Designing a minibinder for an ASCH domain protein

The target is an ASCH domain-containing protein from Hymenobacter, possibly one domain of a longer chain.

Target sequence: MKALSLIQPYATLIQLGYKQFETRSWSTKHRGHLAIHASVGKPYWARHVCENNSYIREALAKHGLTFDSLPRGAILGTCNVDDCFNIIGKDSIVGLTTKAGEVVVAKGDLSQMEIAAGDYCEGRFAWKLSDVVTIMPPIPCRGSLSLWQVPDEVVDQFPASA

Starting binder, 94 residues: MKIKGKSAKEVVKILQNFLFETGEIAFKLSKKELEYYKKDLEIYLKKKKIKDEKVIEQYLKILMRLSKFLDKKLKEDGEKTAEEIAEEFVKKES

Computed backbone of the complex, before any changes:
């Protein structure tokens, strides 16, 4: 199974249903199952976001979570990669199109929570995620940059529902 | 790529792990300037027992080239792994 590593809180925001798109500077042809991995990293910018972005702060507080209490260095669950869209627009009025230019989300129609949970700039890509399955407890695993292959012995620890 | 006592592959692995732990792969790698990385990279390298300022500056210059190379390669093929890109980068820099 392929995996993607995210800095917290973004891995947990996917698993809780607040974040439906992963934003990257590159597109992907990957479709289907994706393991969501929380990076070991604790960069100051991510702490600042958790403490000072009202949408993210309130979402975490609703679930009794803080930047320091978030799980790290582990697989949190799985999802499905449904598609990969182009980000268009400027000055925070952004939308999503297919590769062919078909409008998927009109400019200005992305929720403020979704915008807070990603990096929506023109020329970047939004990977559509669905079918989120949470793994409890999280499975300790080392991550990598970009898409990486979950070792078979780690996949064997996944519940049947994942 | 010229860091005493380290292979090119070891240097690239250290820098890819830095990008991983800071979350830089999720952002505009090609838009980052030298000063953006400097403080965080110094802290990271000191944890790895790399404290010489001249050596740290060499890592920083390589990181700038690596971040642009990563962005280029992932834009060309979003299925490439960190290991594949590291091998290509080492060849390019040799």
């Amino acid at each position: 199974m392929k995996a993607l590593s995210l800095i917290q809180p973004y891995a947990t925001l996917i698993q809780l249903g607040y974040k439906q798109f992963e934003t990257r500077s590159w597109s992907t042809k990957h479709r289907g199952h994706l393991a969501i991995h929380a990076s070991v990293g604790k960069p100051y910018w991510a702490r600042h976001v958790c403490e000072n972005n009202s949408y993210i702060r309130e979402a975490l507080a609703k679930h009794g979570l803080t930047f320091d209490s978030l799980p790290r260095g582990a697989i949190l669950g799985t999802c499905n990669v449904d598609d990969c869209f182009n980000i268009i627009g400027k000055d925070s009025i952004v939308g999503l199109t297919t590769k062919a230019g078909e409008v998927v989300v009109a400019k200005g129609d992305l929720s403020q929570m979704e915008i807070a949970a990603g990096d929506y700039c023109e020329g970047r890509f939004a990977w559509k995620l669905s079918d989120v399955v949470t793994i409890m407890p999280p499975i300790p695993c080392r991550g990598s940059l970009s898409l990486w292959q979950v070792p078979d012995e780690v996949v064997d620890q996944f519940p049947a529902s994942a | 790529m010229k860091i005493k006592g380290k292979s090119a592959k070891e240097v690239v692995k250290i820098l890819q792990n830095f990008l991983f732990e800071t979350g830089e792969i999720a952002f505009k790698l090609s838009k980052k300037e030298l000063e953006y990385y400097k403080k965080d990279l110094e802290i990271y390298l000191k944890k790895k027992k790399i404290k010489d300022e001249k050596v740290i500056e060499q890592y920083l210059k390589i990181l700038m080239r690596l971040s642009k190379f990563l962005d280029k390669k992932l834009k060309e093929d979003g299925e490439k792994t960190a290991e594949e890109i590291a091998e290509e980068f080492v060849k390019k820099e040799s």

The site is mostly loops, bordered by strands and a short helix. The binder starts with Phe20 against the target's Ser5, Ser39 and residues 143–145, and Glu79 in a salt bridge with the target's Lys2. All structures and effects on binding here come from computation, not experiment. Each trial alters the current lead, the best binder so far.

Q: Suppose someone swaps in Ile25→Tyr and Glu83→Asp. Is that an upgrade for binding?

A: No, a predicted downgrade. In a binder loop, Ile25 rests on the target's Trp26 and Leu145, which the bulkier tyrosine only grazes. Shortening Glu83, in helix 4, removes a faint contact with the target's Ser144. Poorer nonpolar packing may be the cause, though neither replacement is tested alone.

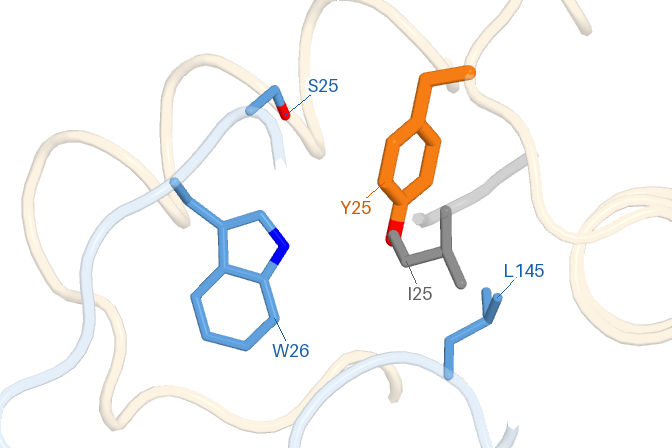
Ile25→Tyr near the target's Ser25, Trp26 and Leu145, with the old binder overlaid on the new pose, the old side chain gray, the new orange and target residues blue. The close-ups each come from a single predicted structure, whose polar contacts are dashed; the discussion ignores those that don't recur across predictions.

Q: Is Tyr36→Trp an upgrade over the current lead?

A: Yes, a predicted upgrade, and it is carried forward. Tyr36, in helix 2, has no lasting target contact, whereas tryptophan lies against the target's Tyr44, Trp45 and His48. Its larger ring system probably suits this aromatic patch. The binder's Asp40 also gains a hydrogen bond to the backbone of the target's Tyr44.

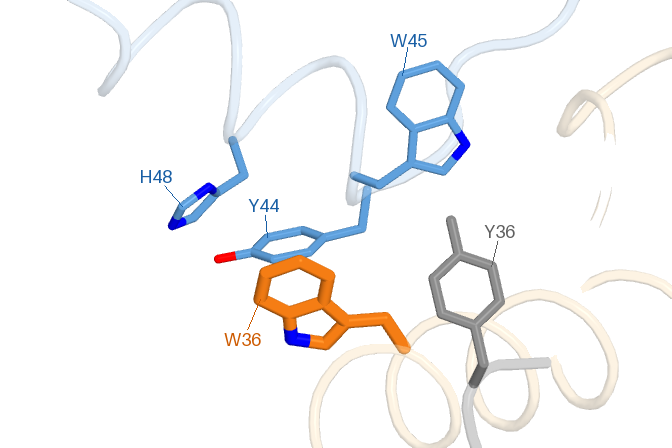
Tyr36→Trp with the target's Tyr44, Trp45 and His48, the old binder overlaid on the new pose.

Q: Claim: the variant with Leu19→Phe and Phe20→Trp is a better binder. Agree or disagree?

A: Disagree; it is predicted to bind far worse. Both positions lie in helix 1, and residue 19 still touches the target's Leu145. Trp20, however, shifts toward the target's His37 and Arg142, giving up Ser5, Ser144, Leu145 and a backbone hydrogen bond to Ser39. It may be too large for phenylalanine's place, though Phe19 could contribute.

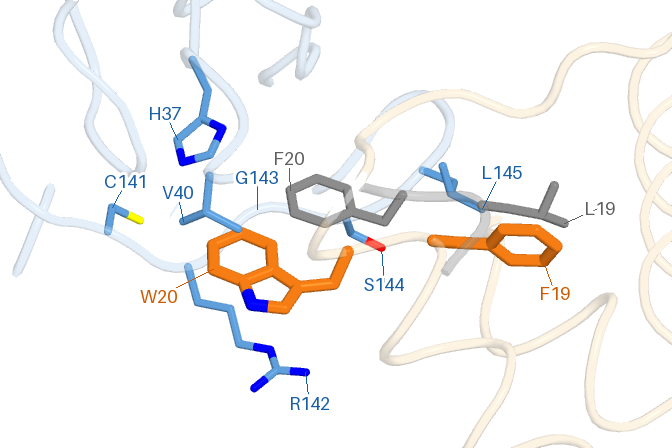
Phe20→Trp and Leu19→Phe beside the target's His37, Val40 and residues 141–145.

Q: Would swapping in Glu21→Leu and Leu70→Pro help binding?

A: No, the model gives a large downgrade. Glu21, in helix 1, lies against the target's Val40 and Gly41, and Leu70 brushes the target's Leu145. The variant has no reliable bound arrangement to inspect. Proline may disrupt helix 3, but either replacement could be responsible.

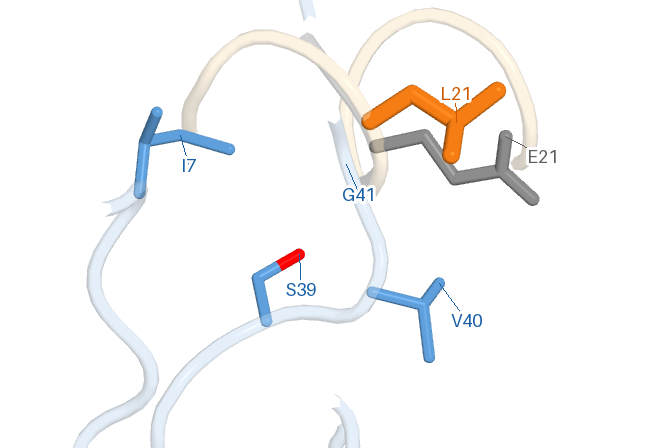
Glu21→Leu with the target's Ile7, Ser39, Val40 and Gly41.

Q: Are Phe20→Arg and Thr81→Leu together an upgrade?

A: No, they are a steep predicted downgrade. The model cannot place this variant with confidence. Arginine plausibly brings an unwelcome charge to the uncharged surface Phe20 covers. The role of the binder's loop residue Thr81, which only skims the target's Ser146 and Leu147, is unresolved.

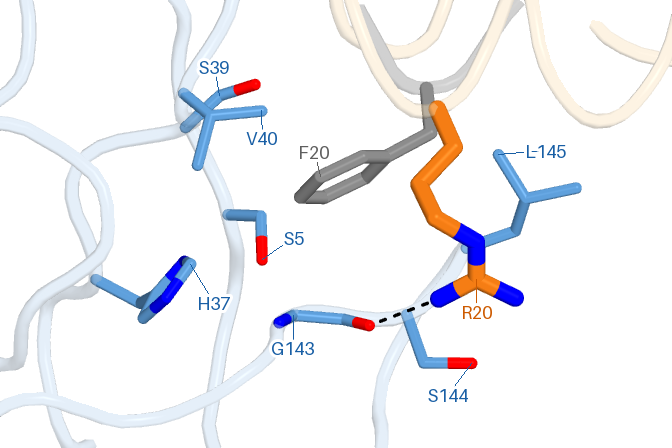
Phe20→Arg among the target's Ser5, His37, Ser39, Val40 and residues 143–145.

Q: Claim: Glu21→Gly with Asp40→Phe makes a better binder. Agree or disagree?

A: Disagree; expect much weaker binding. Again the placement is uncertain. Glycine removes the side chain that meets the target's Val40 and Gly41, and phenylalanine cannot form Asp40's side-chain hydrogen bond to the target's Tyr44 backbone. Either loss could matter.

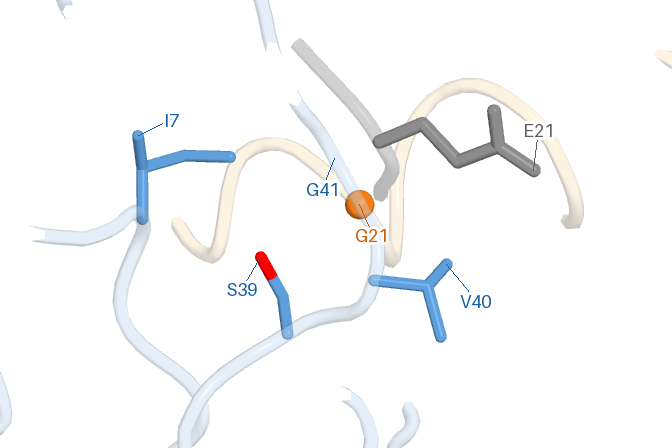
Glu21→Gly with the target's Ile7, Ser39, Val40 and Gly41.

Q: Suppose Lys75→Tyr goes in. Is that an upgrade?

A: No, a computed downgrade. Lys75, in helix 3, lies along the target's Ser25 and Trp26, while tyrosine meets the target's Phe125 instead. The new aromatic contact apparently fails to repay what the flexible lysine chain provides.

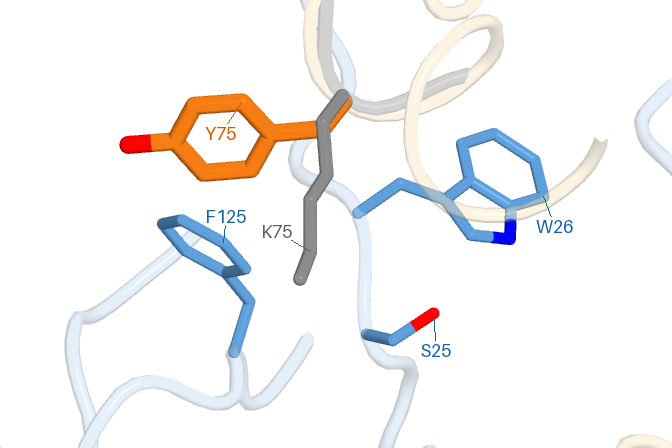
Lys75→Tyr with the target's Ser25, Trp26 and Phe125.

Q: Is Glu21→Asp an upgrade over the current lead?

A: No, it is a large predicted downgrade. Aspartate keeps the charge but is one carbon shorter, and packing against the target's Val40 and Gly41 fades to glancing contacts. The binder's Gln16 also leaves the target's Leu145. This single replacement suggests that charge alone is insufficient and reach matters.

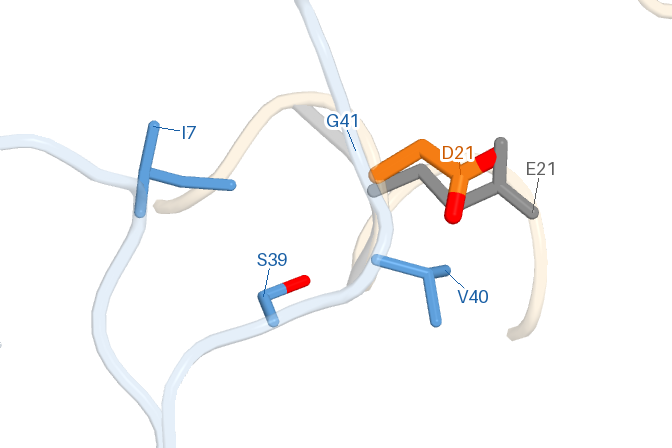
Glu21→Asp beside the target's Ile7, Ser39, Val40 and Gly41.

Q: Claim: the Ala82→Val variant binds better. Agree or disagree?

A: Disagree; modelled binding is far worse. Both side chains touch the target's Leu145 from helix 4. With valine, though, the binder's Gln16 loses that leucine, and its Phe20 and Tyr37 lose the target's Ser5 and Trp45, respectively. The branched side chain may crowd a tight junction.

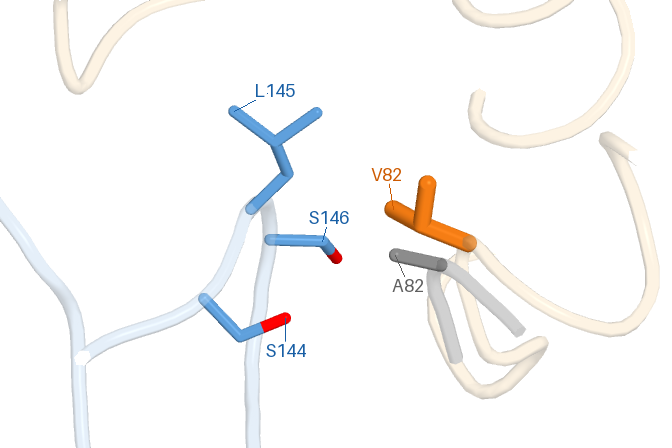
Ala82→Val next to the target's Ser144, Leu145 and Ser146.

Q: Would swapping in Trp36→Tyr and Asp71→Val be an upgrade?

A: No, a major predicted downgrade. Tyrosine touches the target's Tyr44 and Trp45 but misses His48. In helix 3, valine cannot keep Asp71's hydrogen bond to the target's Ser25. The earlier trial at position 36 suggests the smaller ring accounts for some of the loss.

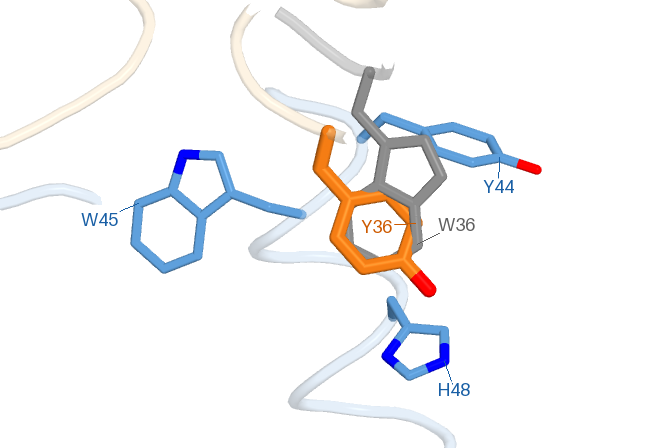
Trp36→Tyr with the target's Tyr44, Trp45 and His48.

Q: Is Ile25→Glu with Lys28→Arg an upgrade?

A: Yes, a computed upgrade, and both join the current lead. Unlike in the starting design, neither old loop residue holds a steady target contact by now. Glu25 forms a salt bridge with the target's Arg124, and Arg28 forms one with its Asp119. These pairings seem to outweigh Arg28's closeness to the like-charged Arg124, though their separate shares are unknown.

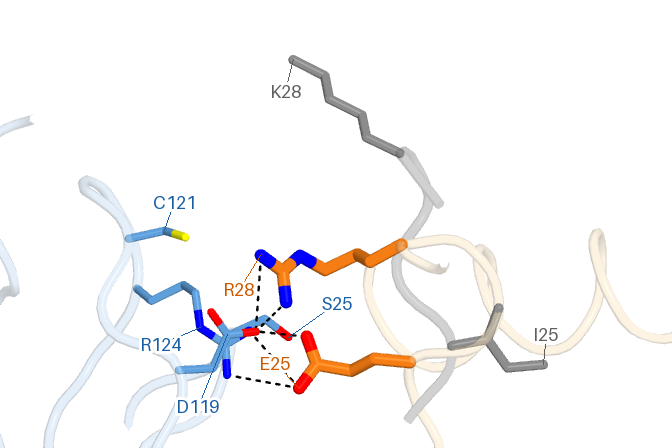
Lys28→Arg and Ile25→Glu with the target's Ser25, Asp119, Cys121 and Arg124.

Q: Claim: Phe20→Ile with Thr22→Asn improves binding. Agree or disagree?

A: Disagree; it is predicted to be about equal, so the current lead stays. Ile20 loses packing on the target's Ser5 and Ser39 but retains residues 143–145 and the backbone hydrogen bond to Ser39. Asn22, like threonine, touches the target's Pro43 and bonds through backbone to Trp45. Backbone bonds need no particular side chain, which may explain the tolerance.

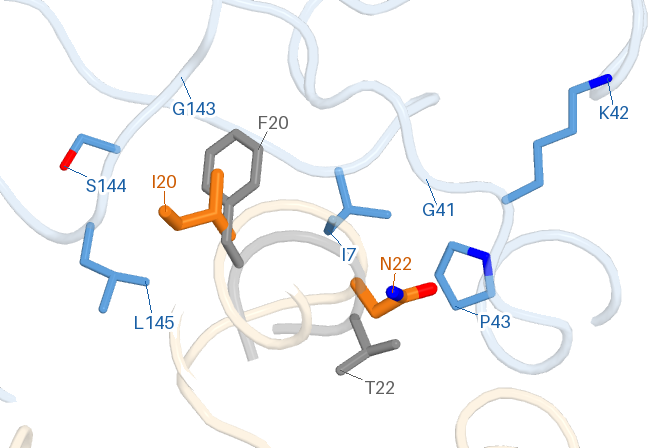
Phe20→Ile and Thr22→Asn with the target's Ile7 and residues 41–43 and 143–145.

Q: Suppose someone introduces Leu19→Phe and Asp71→Glu. Is that an upgrade?

A: No, predicted binding falls sharply. Phe19 makes fuller contact with the target's Leu145 than leucine does, but Glu71 loses the hydrogen bond to the target's Ser25. Valine lost it too, hinting that aspartate's length and polarity both count, although neither variant isolates position 71.

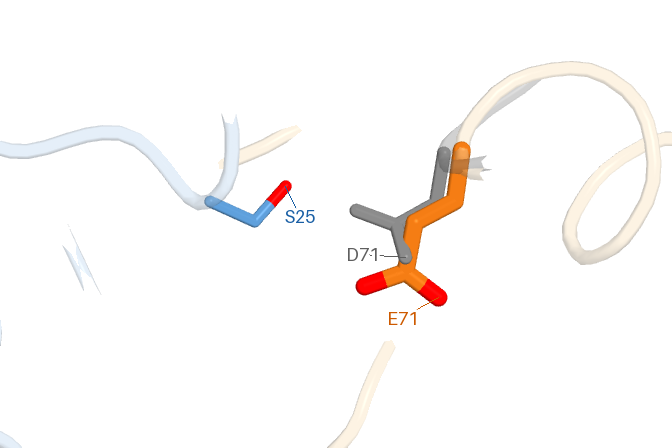
Asp71→Glu beside the target's Ser25.

Q: Is Glu24→Ser an upgrade over the current lead?

A: No, the model calls it a sideways move, and it is not kept. The binder's loop residue Glu24 has a salt bridge to the target's Arg24 and a hydrogen bond to its Trp26, while serine merely brushes the target's Leu145. The contacts do not explain why this costs so little.

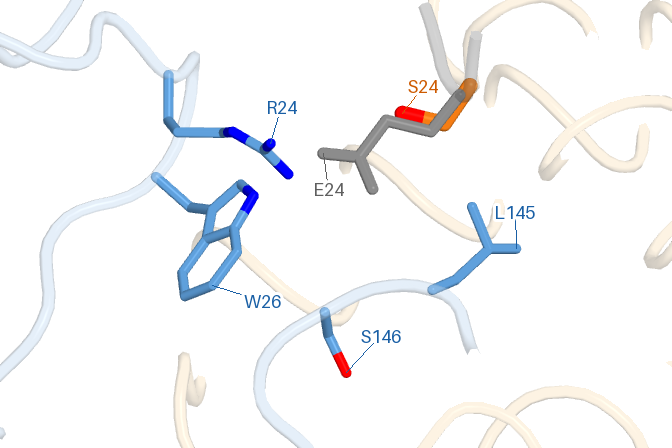
Glu24→Ser with the target's Arg24, Trp26, Leu145 and Ser146.

Q: Claim: Glu25→Lys with Glu79→Lys makes a better binder. Agree or disagree?

A: Disagree; it is expected to bind far worse. These loop glutamates pair with the target's Arg124 and Lys2, respectively, and both salt bridges vanish. Reversing the charges probably turns attraction into repulsion, though the two effects cannot be separated.

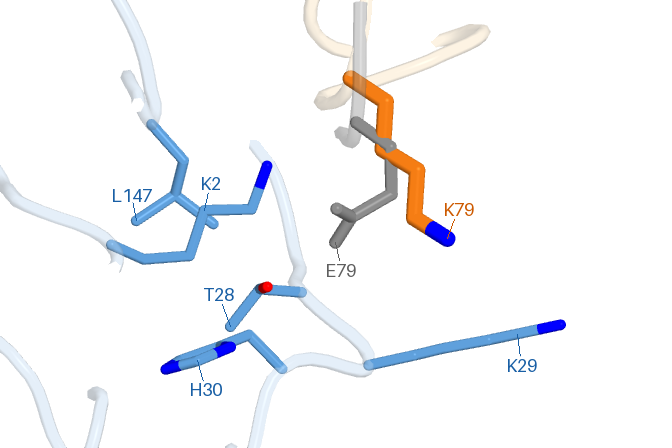
Glu79→Lys with the target's Lys2, Thr28, Lys29, His30 and Leu147.

Q: Would swapping in Glu21→Met and Gly78→Ala be an upgrade?

A: No, a large computed downgrade. No dependable complex emerges. Methionine offers length without glutamate's charge, and alanine may strain the binder loop where Gly78 skims the target's Trp26, Ser27 and Leu147. Either could be to blame.

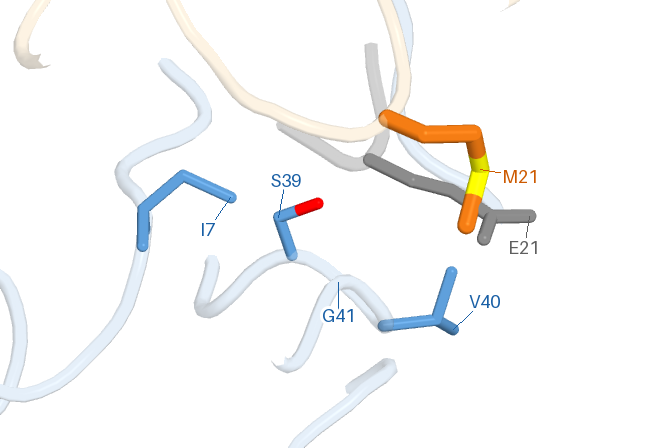
Glu21→Met with the target's Ile7, Ser39, Val40 and Gly41.

The best design carries Tyr36→Trp, Ile25→Glu and Lys28→Arg. Its modelled interface is confident, and it is predicted to bind far better than the start.

Final sequence: MKIKGKSAKEVVKILQNFLFETGEEAFRLSKKELEWYKKDLEIYLKKKKIKDEKVIEQYLKILMRLSKFLDKKLKEDGEKTAEEIAEEFVKKES

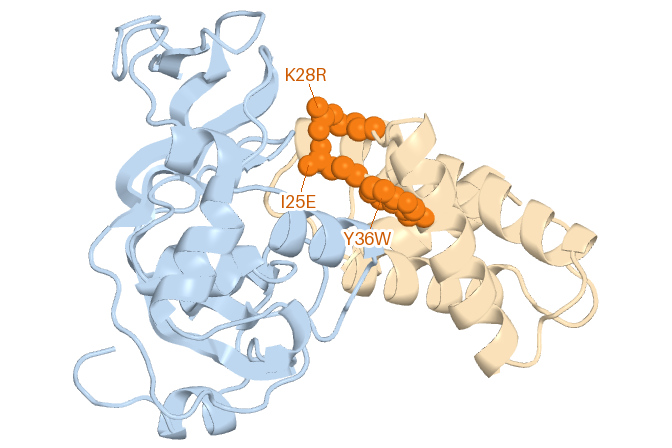
The final complex, with the target pale blue, the binder pale orange and side chains that differ from the start as orange spheres.

For this target, the predictions favor tryptophan at binder position 36, against the target's Tyr44, Trp45 and His48, and a hydrophobic residue at 20, phenylalanine or possibly isoleucine, against target residues 143–145. They favor complementary charges, with the binder's Glu25, Arg28 and Glu79 facing the target's Arg124, Asp119 and Lys2. They also favor keeping the binder's Glu21, small Ala82, flexible Lys75 and, less certainly, the hydrogen-bonding Asp40 and Asp71. Binder positions 22 and 24 appear more forgiving. The models discourage shortening Glu21, adding bulk at 82 and placing tyrosine at 75. On the evidence of paired replacements, they also discourage tryptophan or arginine at 20 and positive charge at 25 and 79.